Mutating a minibinder against GDP-mannose pyrophosphatase

The target is GDP-mannose pyrophosphatase from Spirochaetales, possibly a single domain of it.

Target sequence: MKHTHLIWKELETKQVYQCRVFSVRDTTSEAPDGTKSVFSVIDAPDWVIVIPLIEKPAGSHFLMVRQWRHGSRSLSLEFPGGVLEQGETQEVGAQRELTEETGYRAGTITKLGEFNPNPAIMSNRVHVFLAKDLIYTGNQDLDDDEYVDVEQVPIHEVLKGMGKAPYIHALMASALCLYLAFGSGA

Starting binder sequence: RPEGPDDYYRFKALLRRFRRRQRALLAALGIPPEEAQDIVRAIARAVRAYYDALRLDADALERLAEEFEREGPPEDYAEFRDRVVRVVARYVR

The predicted pose of the binder on its target:
């Protein structure tokens, strides 16, 4: 079943705002019954999120980064990640972001899935990867305006704390869901 | 003013590449990794400040990096530092 009675047709679009990190366009769209309305959409580059797994006999840990988030005005404890660059594959971008933020290189990187971060208003995708067999290389390379602490956190603590400070980022909860569904085990 | 996400993210990618190249040059000169990181971060901060002030854009950074590369490896730290000052100043408005 195609659900064609739910599908809107975009008639025209106009960019109405731009900053360094995103742009906004207004779309004039037509419902199947001919009703027309304007909807705003945020355009931004695709993102990667990397779940760095450290397997330990006493309990596995995630390698995470703590940083200030201007939108929430608080510290957030997150999986490493960032903007995917033009011309780089998702896997290369995932490894690059992991190394730049934490100084670790992964022996294996496996895609777990992807999301639209907010399909109501954003057009970009978030690509989620599992990174295993981590080796510390010392090649952390933060941008001049980035301040990051790297922490190893027991997976149990992340699971119990997700949704409460400092685990406040919705995409980290989404990435964790993919880890639990596809990445956590045999 | 940056033209939007495409120019800004291109600038960031070019700046990262420039930092890696400068760090490699400093390593070849025997500068310890911690010190080299501090140096390249200071340079990046200065270039970023020119970008923020609309005195340098992504195209200018690309040309700046190409000129720096064309001059070959510096022989010592004094030459490296003098080159940074000279080349950056050439591309800042």

All structures and effects on binding described here come from computer prediction, and none from experiment.

1. The first variant carries p.Arg23Leu and p.Tyr51His. Binder Arg23, in helix 1, forms a salt bridge with target Asp141, while Tyr51, in helix 2, rests against target Arg20. Predicted binding is essentially unchanged, and the starting design remains the baseline. Both new side chains only graze those partners, which suggests that neither original contact is essential.

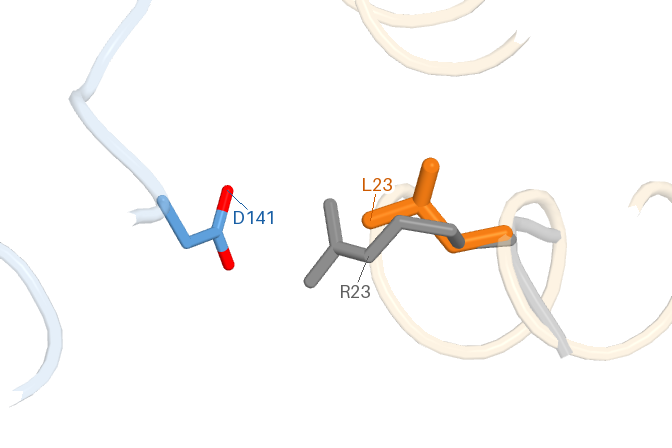
The p.Arg23Leu site beside target Asp141, with the old side chain gray, the new one orange and target residues blue, as in all close-ups. These views use one predicted model apiece and draw its polar contacts as dashes; the text follows the consensus of the predictions, so the two can differ.

2. Mutations p.Ile43Val and p.Arg81Leu alter residues in helices 2 and 4 that have no lasting target contact. The modelled interface deteriorates. The replacements make no such contact either, and binder Tyr51 leaves target Arg20. The cause may be indirect, perhaps altered helix packing.

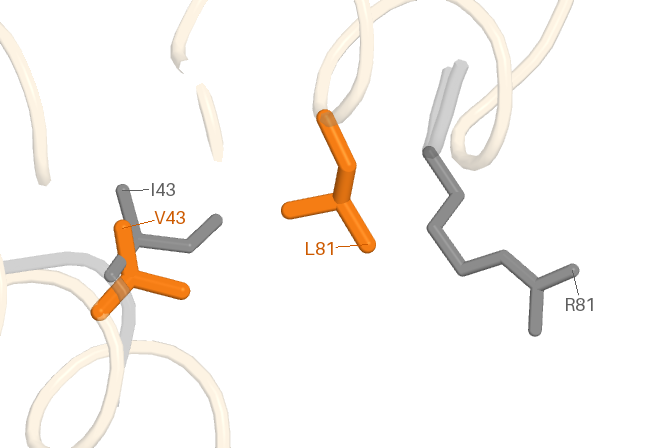
The p.Ile43Val and p.Arg81Leu sites, with no target residue close enough to draw.

3. In p.Arg19Asp with p.Tyr51Glu, acids replace an arginine bridging target Asp141 and Asp143 and the tyrosine lying against target Arg20. The pair is predicted to diminish binding sharply. No reliable placement of the binder emerges. Asp19 would probably repel the aspartates that arginine attracts, though Glu51 may contribute.

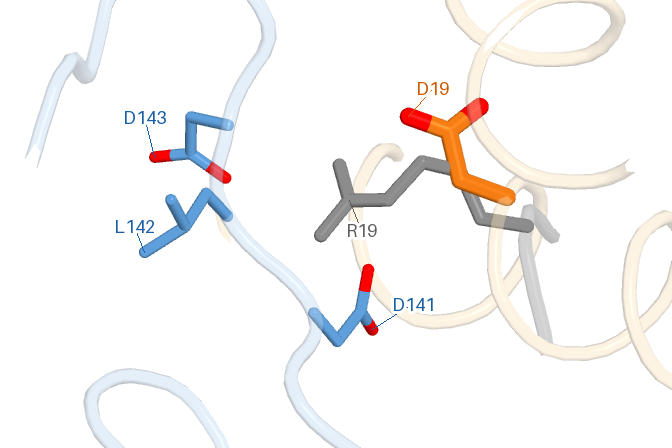
Mutation p.Arg19Asp with target Asp141, Leu142 and Asp143.

4. This variant combines p.Pro2Asp and p.Arg16Tyr. Binder Pro2 brushes target Gln18 and Arg20; Arg16 pairs with target Glu85 and Glu100, close to the like-charged target Arg96. The modelled interface deteriorates, and the binder's position becomes uncertain. A neutral tyrosine cannot form those salt bridges, which is one plausible cause.

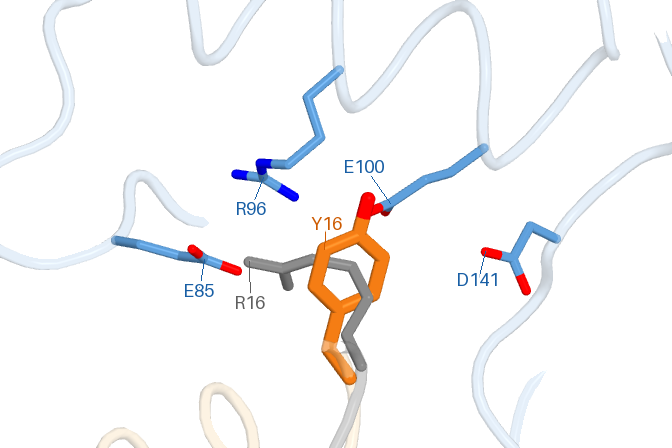
Mutation p.Arg16Tyr with target Glu85, Arg96, Glu100 and Asp141.

5. Next come p.Lys12Glu and p.Arg48Phe. Binder Lys12 pairs with target Asp143, and Arg48 with target Asp144 and Asp145, near target Arg20. A large loss of binding is predicted. The model finds no dependable arrangement, probably because positive charge is stripped from beside an acidic loop and negative charge is added.

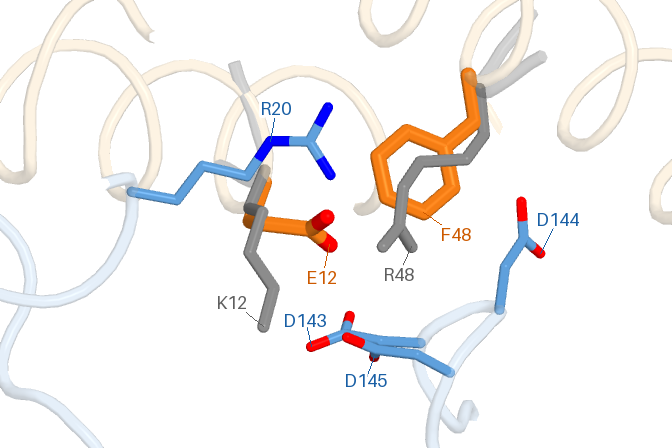
Mutations p.Arg48Phe and p.Lys12Glu with target Arg20, Asp143, Asp144 and Asp145.

6. Mutations p.Leu29Ile and p.Ala46Gly fall in helices 1 and 2, at positions without steady target contact. The modelled interface improves, and this variant becomes the baseline. Neither new residue engages the target, but binder Ala44 now packs against target Asp144 and binder Arg45 hydrogen-bonds to target Tyr147. Helix 2 may settle differently, though neither mutation can be credited alone.

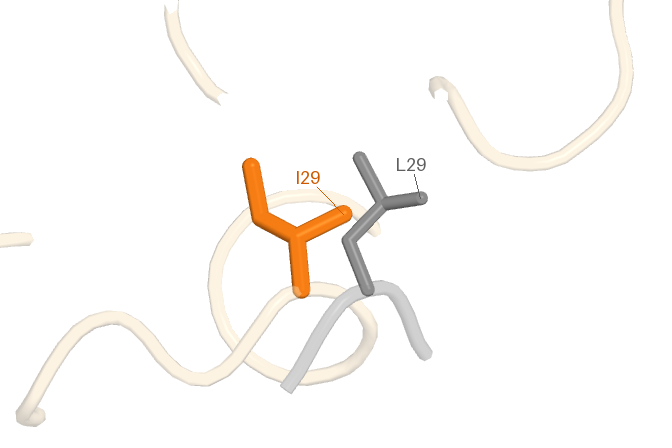
The p.Leu29Ile site, with no target residue close enough to draw.

7. The pair p.Arg20Met and p.Arg23Lys changes helix 1. In the baseline, binder Arg20 bridges target Glu100 and Asp141, and binder Arg23 also pairs with Asp141. These mutations are predicted to diminish binding. Lys23 keeps its salt bridge whereas Met20 merely skims Asp141, so the charge lost at binder position 20 is the likelier cause.

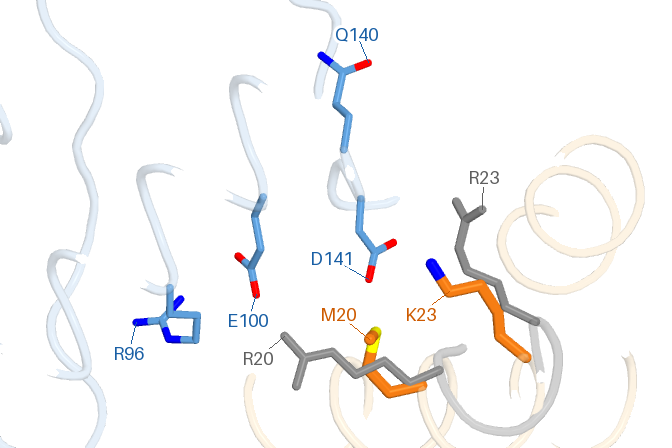
Mutations p.Arg20Met and p.Arg23Lys with target Arg96, Glu100, Gln140 and Asp141.

8. Here p.Gly4Glu accompanies p.Tyr8Glu. Binder Gly4, in the N-terminal loop, lightly touches target Gln18, Cys19 and Arg20, and Tyr8 lies against that arginine. The modelled interface deteriorates severely. No trustworthy complex results. Losing the aromatic ring may matter, as may adding acids near target Asp145.

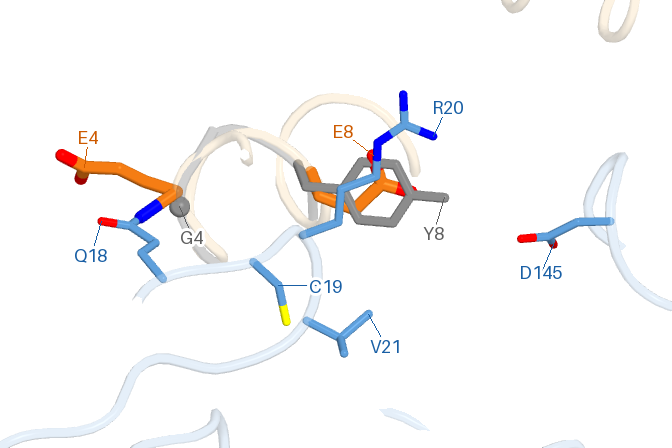
Mutations p.Tyr8Glu and p.Gly4Glu with target Gln18, Cys19, Arg20, Val21 and Asp145.

9. Mutations p.Gly4Ala and p.Arg16Asn replace the same glycine and the arginine paired with target Glu85 and Glu100. Together they are predicted to diminish binding greatly. Ala4 keeps glycine's faint contacts, while Asn16 trades the salt bridges for a hydrogen bond to target Asp143. As with tyrosine, a neutral residue seems a poor substitute at position 16.

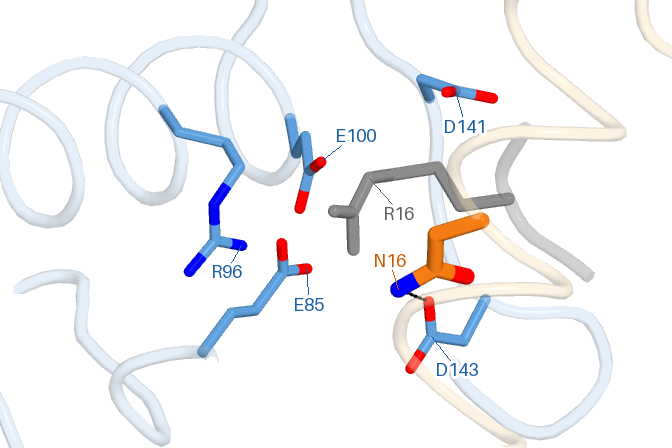
Mutation p.Arg16Asn with target Glu85, Arg96, Glu100, Asp141 and Asp143.

10. The variant with p.Glu3Leu and p.Ala13Pro alters two light contacts: binder Glu3 with target Gln18, Cys19 and Arg20, and binder Ala13 with target Glu85. Predicted binding falls steeply. The binder has no convincing placement. Proline may distort helix 1, and leucine removes a charge complementary to target Arg20.

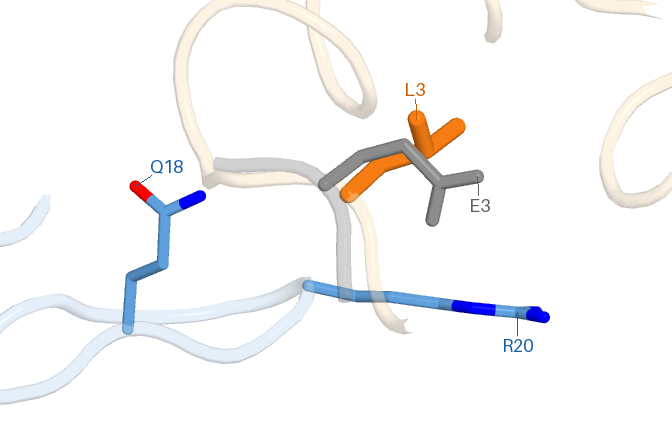
Mutation p.Glu3Leu with target Gln18 and Arg20.

11. Mutations p.Ala13Ile and p.Ala44Arg enlarge the binder alanines beside target Glu85 and Asp144, respectively. The modelled interface deteriorates markedly. Ile13 packs against Glu85 and Arg44 bridges target Asp141 and Asp144, but binder Arg41 loses its hydrogen bonds to the backbone of target Asp143 and Glu146. The added bulk may displace interactions worth more than those it creates.

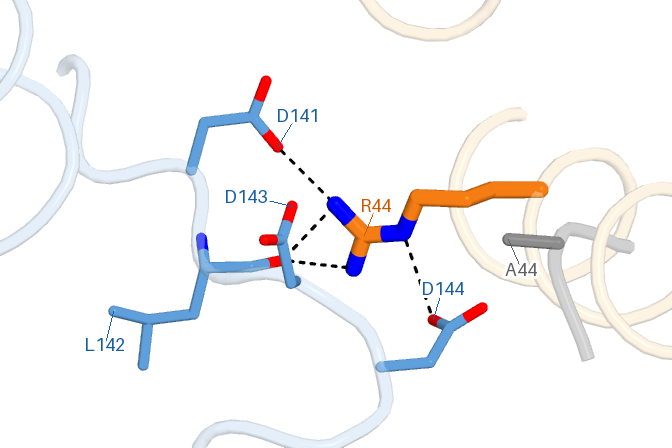
Mutation p.Ala44Arg with target Asp141, Leu142, Asp143 and Asp144.

12. With p.Arg23Ile and p.Arg48Gln, the variant replaces one arginine paired with target Asp141 and another paired with target Asp144 and Asp145. This is predicted to diminish binding. Ile23 has no steady partner, Gln48 makes only glancing contact, and binder Arg41 again loses its backbone bonds. Since leucine is tolerated at position 23 in variant 1, position 48 is the stronger suspect.

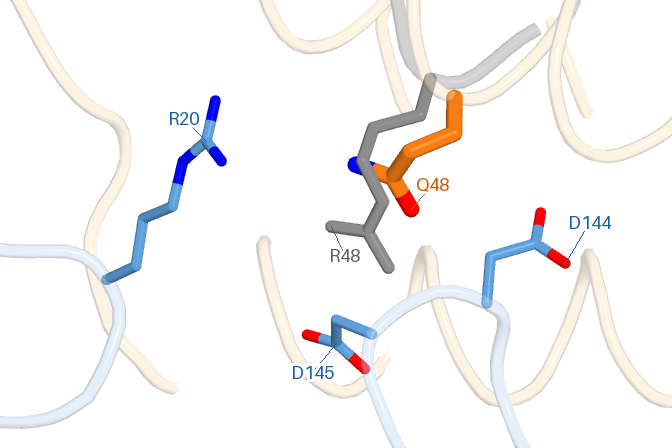
Mutation p.Arg48Gln with target Arg20, Asp144 and Asp145.

13. Mutations p.Arg41Glu and p.Tyr51Gly both lie in helix 2. Binder Arg41 bonds to the backbone of target Asp143 and Glu146 and packs against Asp144; Tyr51 meets target Arg20. The modelled interface deteriorates drastically, leaving no credible docking. Glutamate cannot donate arginine's hydrogen bonds and would face an acidic loop, while glycine may loosen the helix.

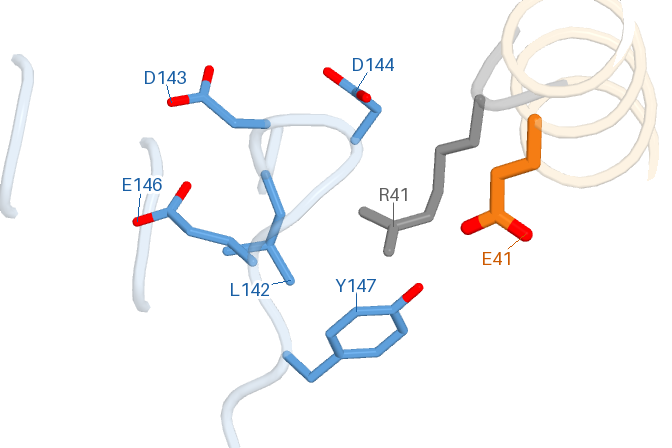
Mutation p.Arg41Glu, laid onto the baseline's pose, with target Leu142, Asp143, Asp144, Glu146 and Tyr147.

14. Now p.Gly4Glu is paired with p.Tyr9Phe. Binder Gly4 skims target Gln18, Cys19 and Arg20, and Tyr9 sits on a hydrophobic patch of target Val21, Pro45 and Val83. Weaker binding is predicted. Phe9 keeps that packing and Glu4 leans on Gln18, while binder Pro5 shifts off target Val21. These contacts do not clearly explain the loss.

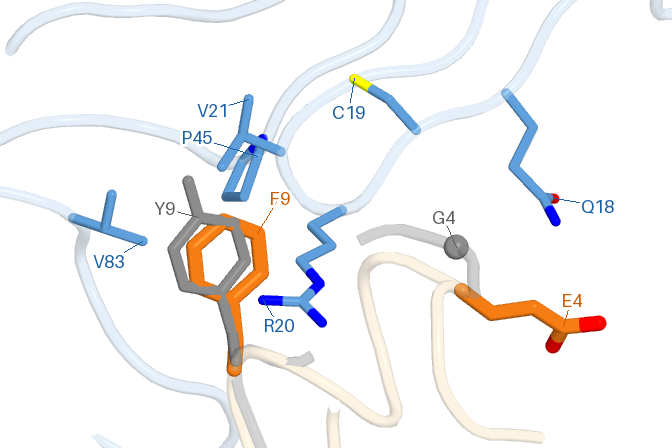
Mutations p.Tyr9Phe and p.Gly4Glu with target Gln18, Cys19, Arg20, Val21, Pro45 and Val83.

15. Mutations p.Lys12Tyr and p.Ala13Ser replace the lysine paired with target Asp143 and the alanine grazing target Glu85. The variant is predicted to diminish binding heavily. Its placement is unreliable. As in variant 5, position 12 can no longer form its salt bridge, and serine may also destabilize the helix.

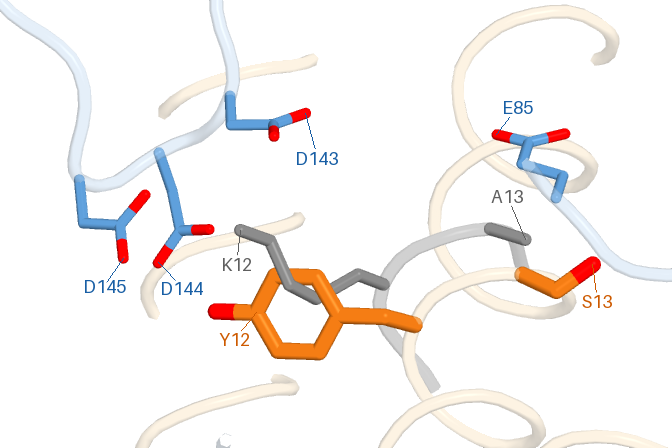
Mutations p.Lys12Tyr and p.Ala13Ser with target Glu85, Asp143, Asp144 and Asp145.

16. This variant introduces p.Arg23Tyr and p.Pro33Arg. Binder Arg23 pairs with target Asp141, while Pro33, in helix 2, has no stable target contact. The pair is predicted to boost binding, and the variant becomes the baseline. Arg33 packs against target Asn139 and hydrogen-bonds to the backbone of Gln140; Tyr23 only brushes Gln140 and Asp141. The longer hold on this loop probably helps, even though binder Arg20 loses target Glu100 and binder Arg45 loses target Tyr147. The mutations' separate effects are unknown.

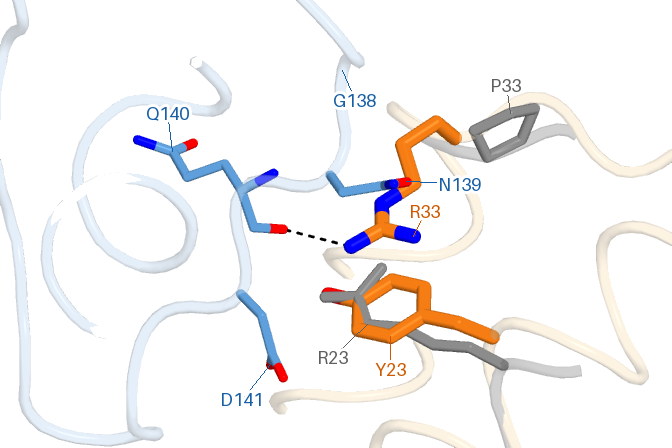
Mutations p.Pro33Arg and p.Arg23Tyr with target Gly138, Asn139, Gln140 and Asp141.

17. Next are p.Glu3Tyr and p.Ala44Leu. Binder Glu3 now forms a salt bridge with target Arg20, and binder Ala44 packs against target Asp144. The modelled interface deteriorates badly, with no well-defined complex. Tyrosine forfeits the charge pair, and leucine may crowd the acidic loop, as arginine seems to in variant 11.

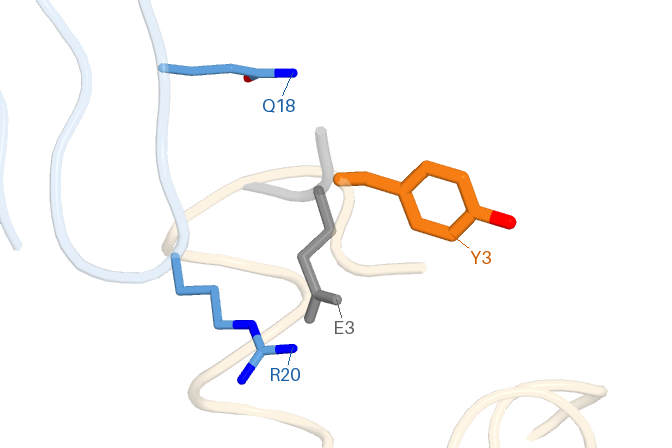
Mutation p.Glu3Tyr with target Gln18 and Arg20.

18. Mutations p.Gly4Val and p.Asp6Glu change residues that lightly touch the target, Gly4 at Gln18, Cys19 and Arg20, and Asp6 at Gln86. Predicted binding holds about level, so the baseline stands. Val4 packs against target Asp43, Ala44 and Pro45, Glu6 still grazes Gln86, and binder Glu3 gives up target Arg20. The N-terminal loop appears to exchange one set of contacts for a comparable one.

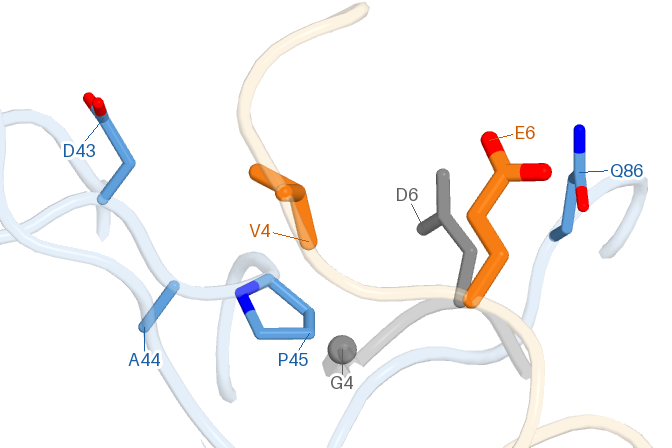
Mutations p.Gly4Val and p.Asp6Glu, with the old binder laid onto the new pose, beside target Asp43, Ala44, Pro45 and Gln86.

The best design is variant 16, carrying p.Arg23Tyr, p.Leu29Ile, p.Pro33Arg and p.Ala46Gly. Its interface is modelled with confidence, and it is predicted to bind far better than the starting design.

Final binder sequence: RPEGPDDYYRFKALLRRFRRRQYALLAAIGIPREEAQDIVRAIARGVRAYYDALRLDADALERLAEEFEREGPPEDYAEFRDRVVRVVARYVR

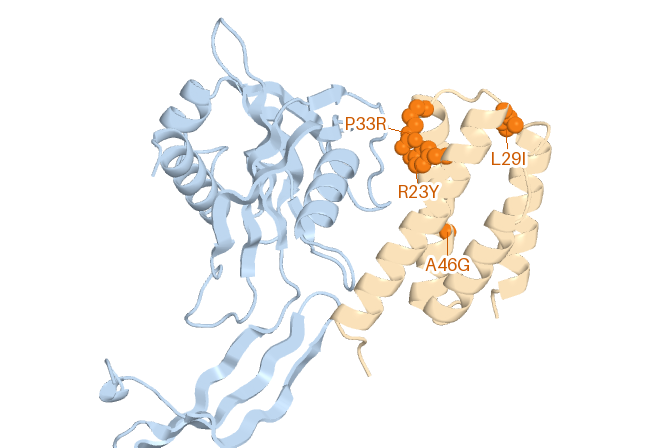
The final complex, with the target pale blue, the binder pale orange and side chains that differ from the start as orange spheres.

The predictions favor long, positively charged side chains along the target's acidic loop from Asp141 to Glu146. Binder Lys12, Arg19 and Arg48 supply salt bridges, Arg41 bonds to the backbone, and Arg33 extends the contact to target Asn139 and Gln140. Binder Arg16 serves target Glu85 and Glu100, and binder Arg20 also seems worth keeping. Target Arg20 takes the opposite charge, from binder Glu3 and Asp52, along with packing from Tyr8. Binder Pro5 and the aromatic Tyr9 cover the hydrophobic surface around target Val21.

Position 23 can do without its charge, and position 51 tolerates histidine. Because the mutations come in pairs, individual assignments remain inferences, but the models argue against neutralizing or reversing the charges at 12, 16, 19, 41 and 48, replacing Ala13, or enlarging Ala44.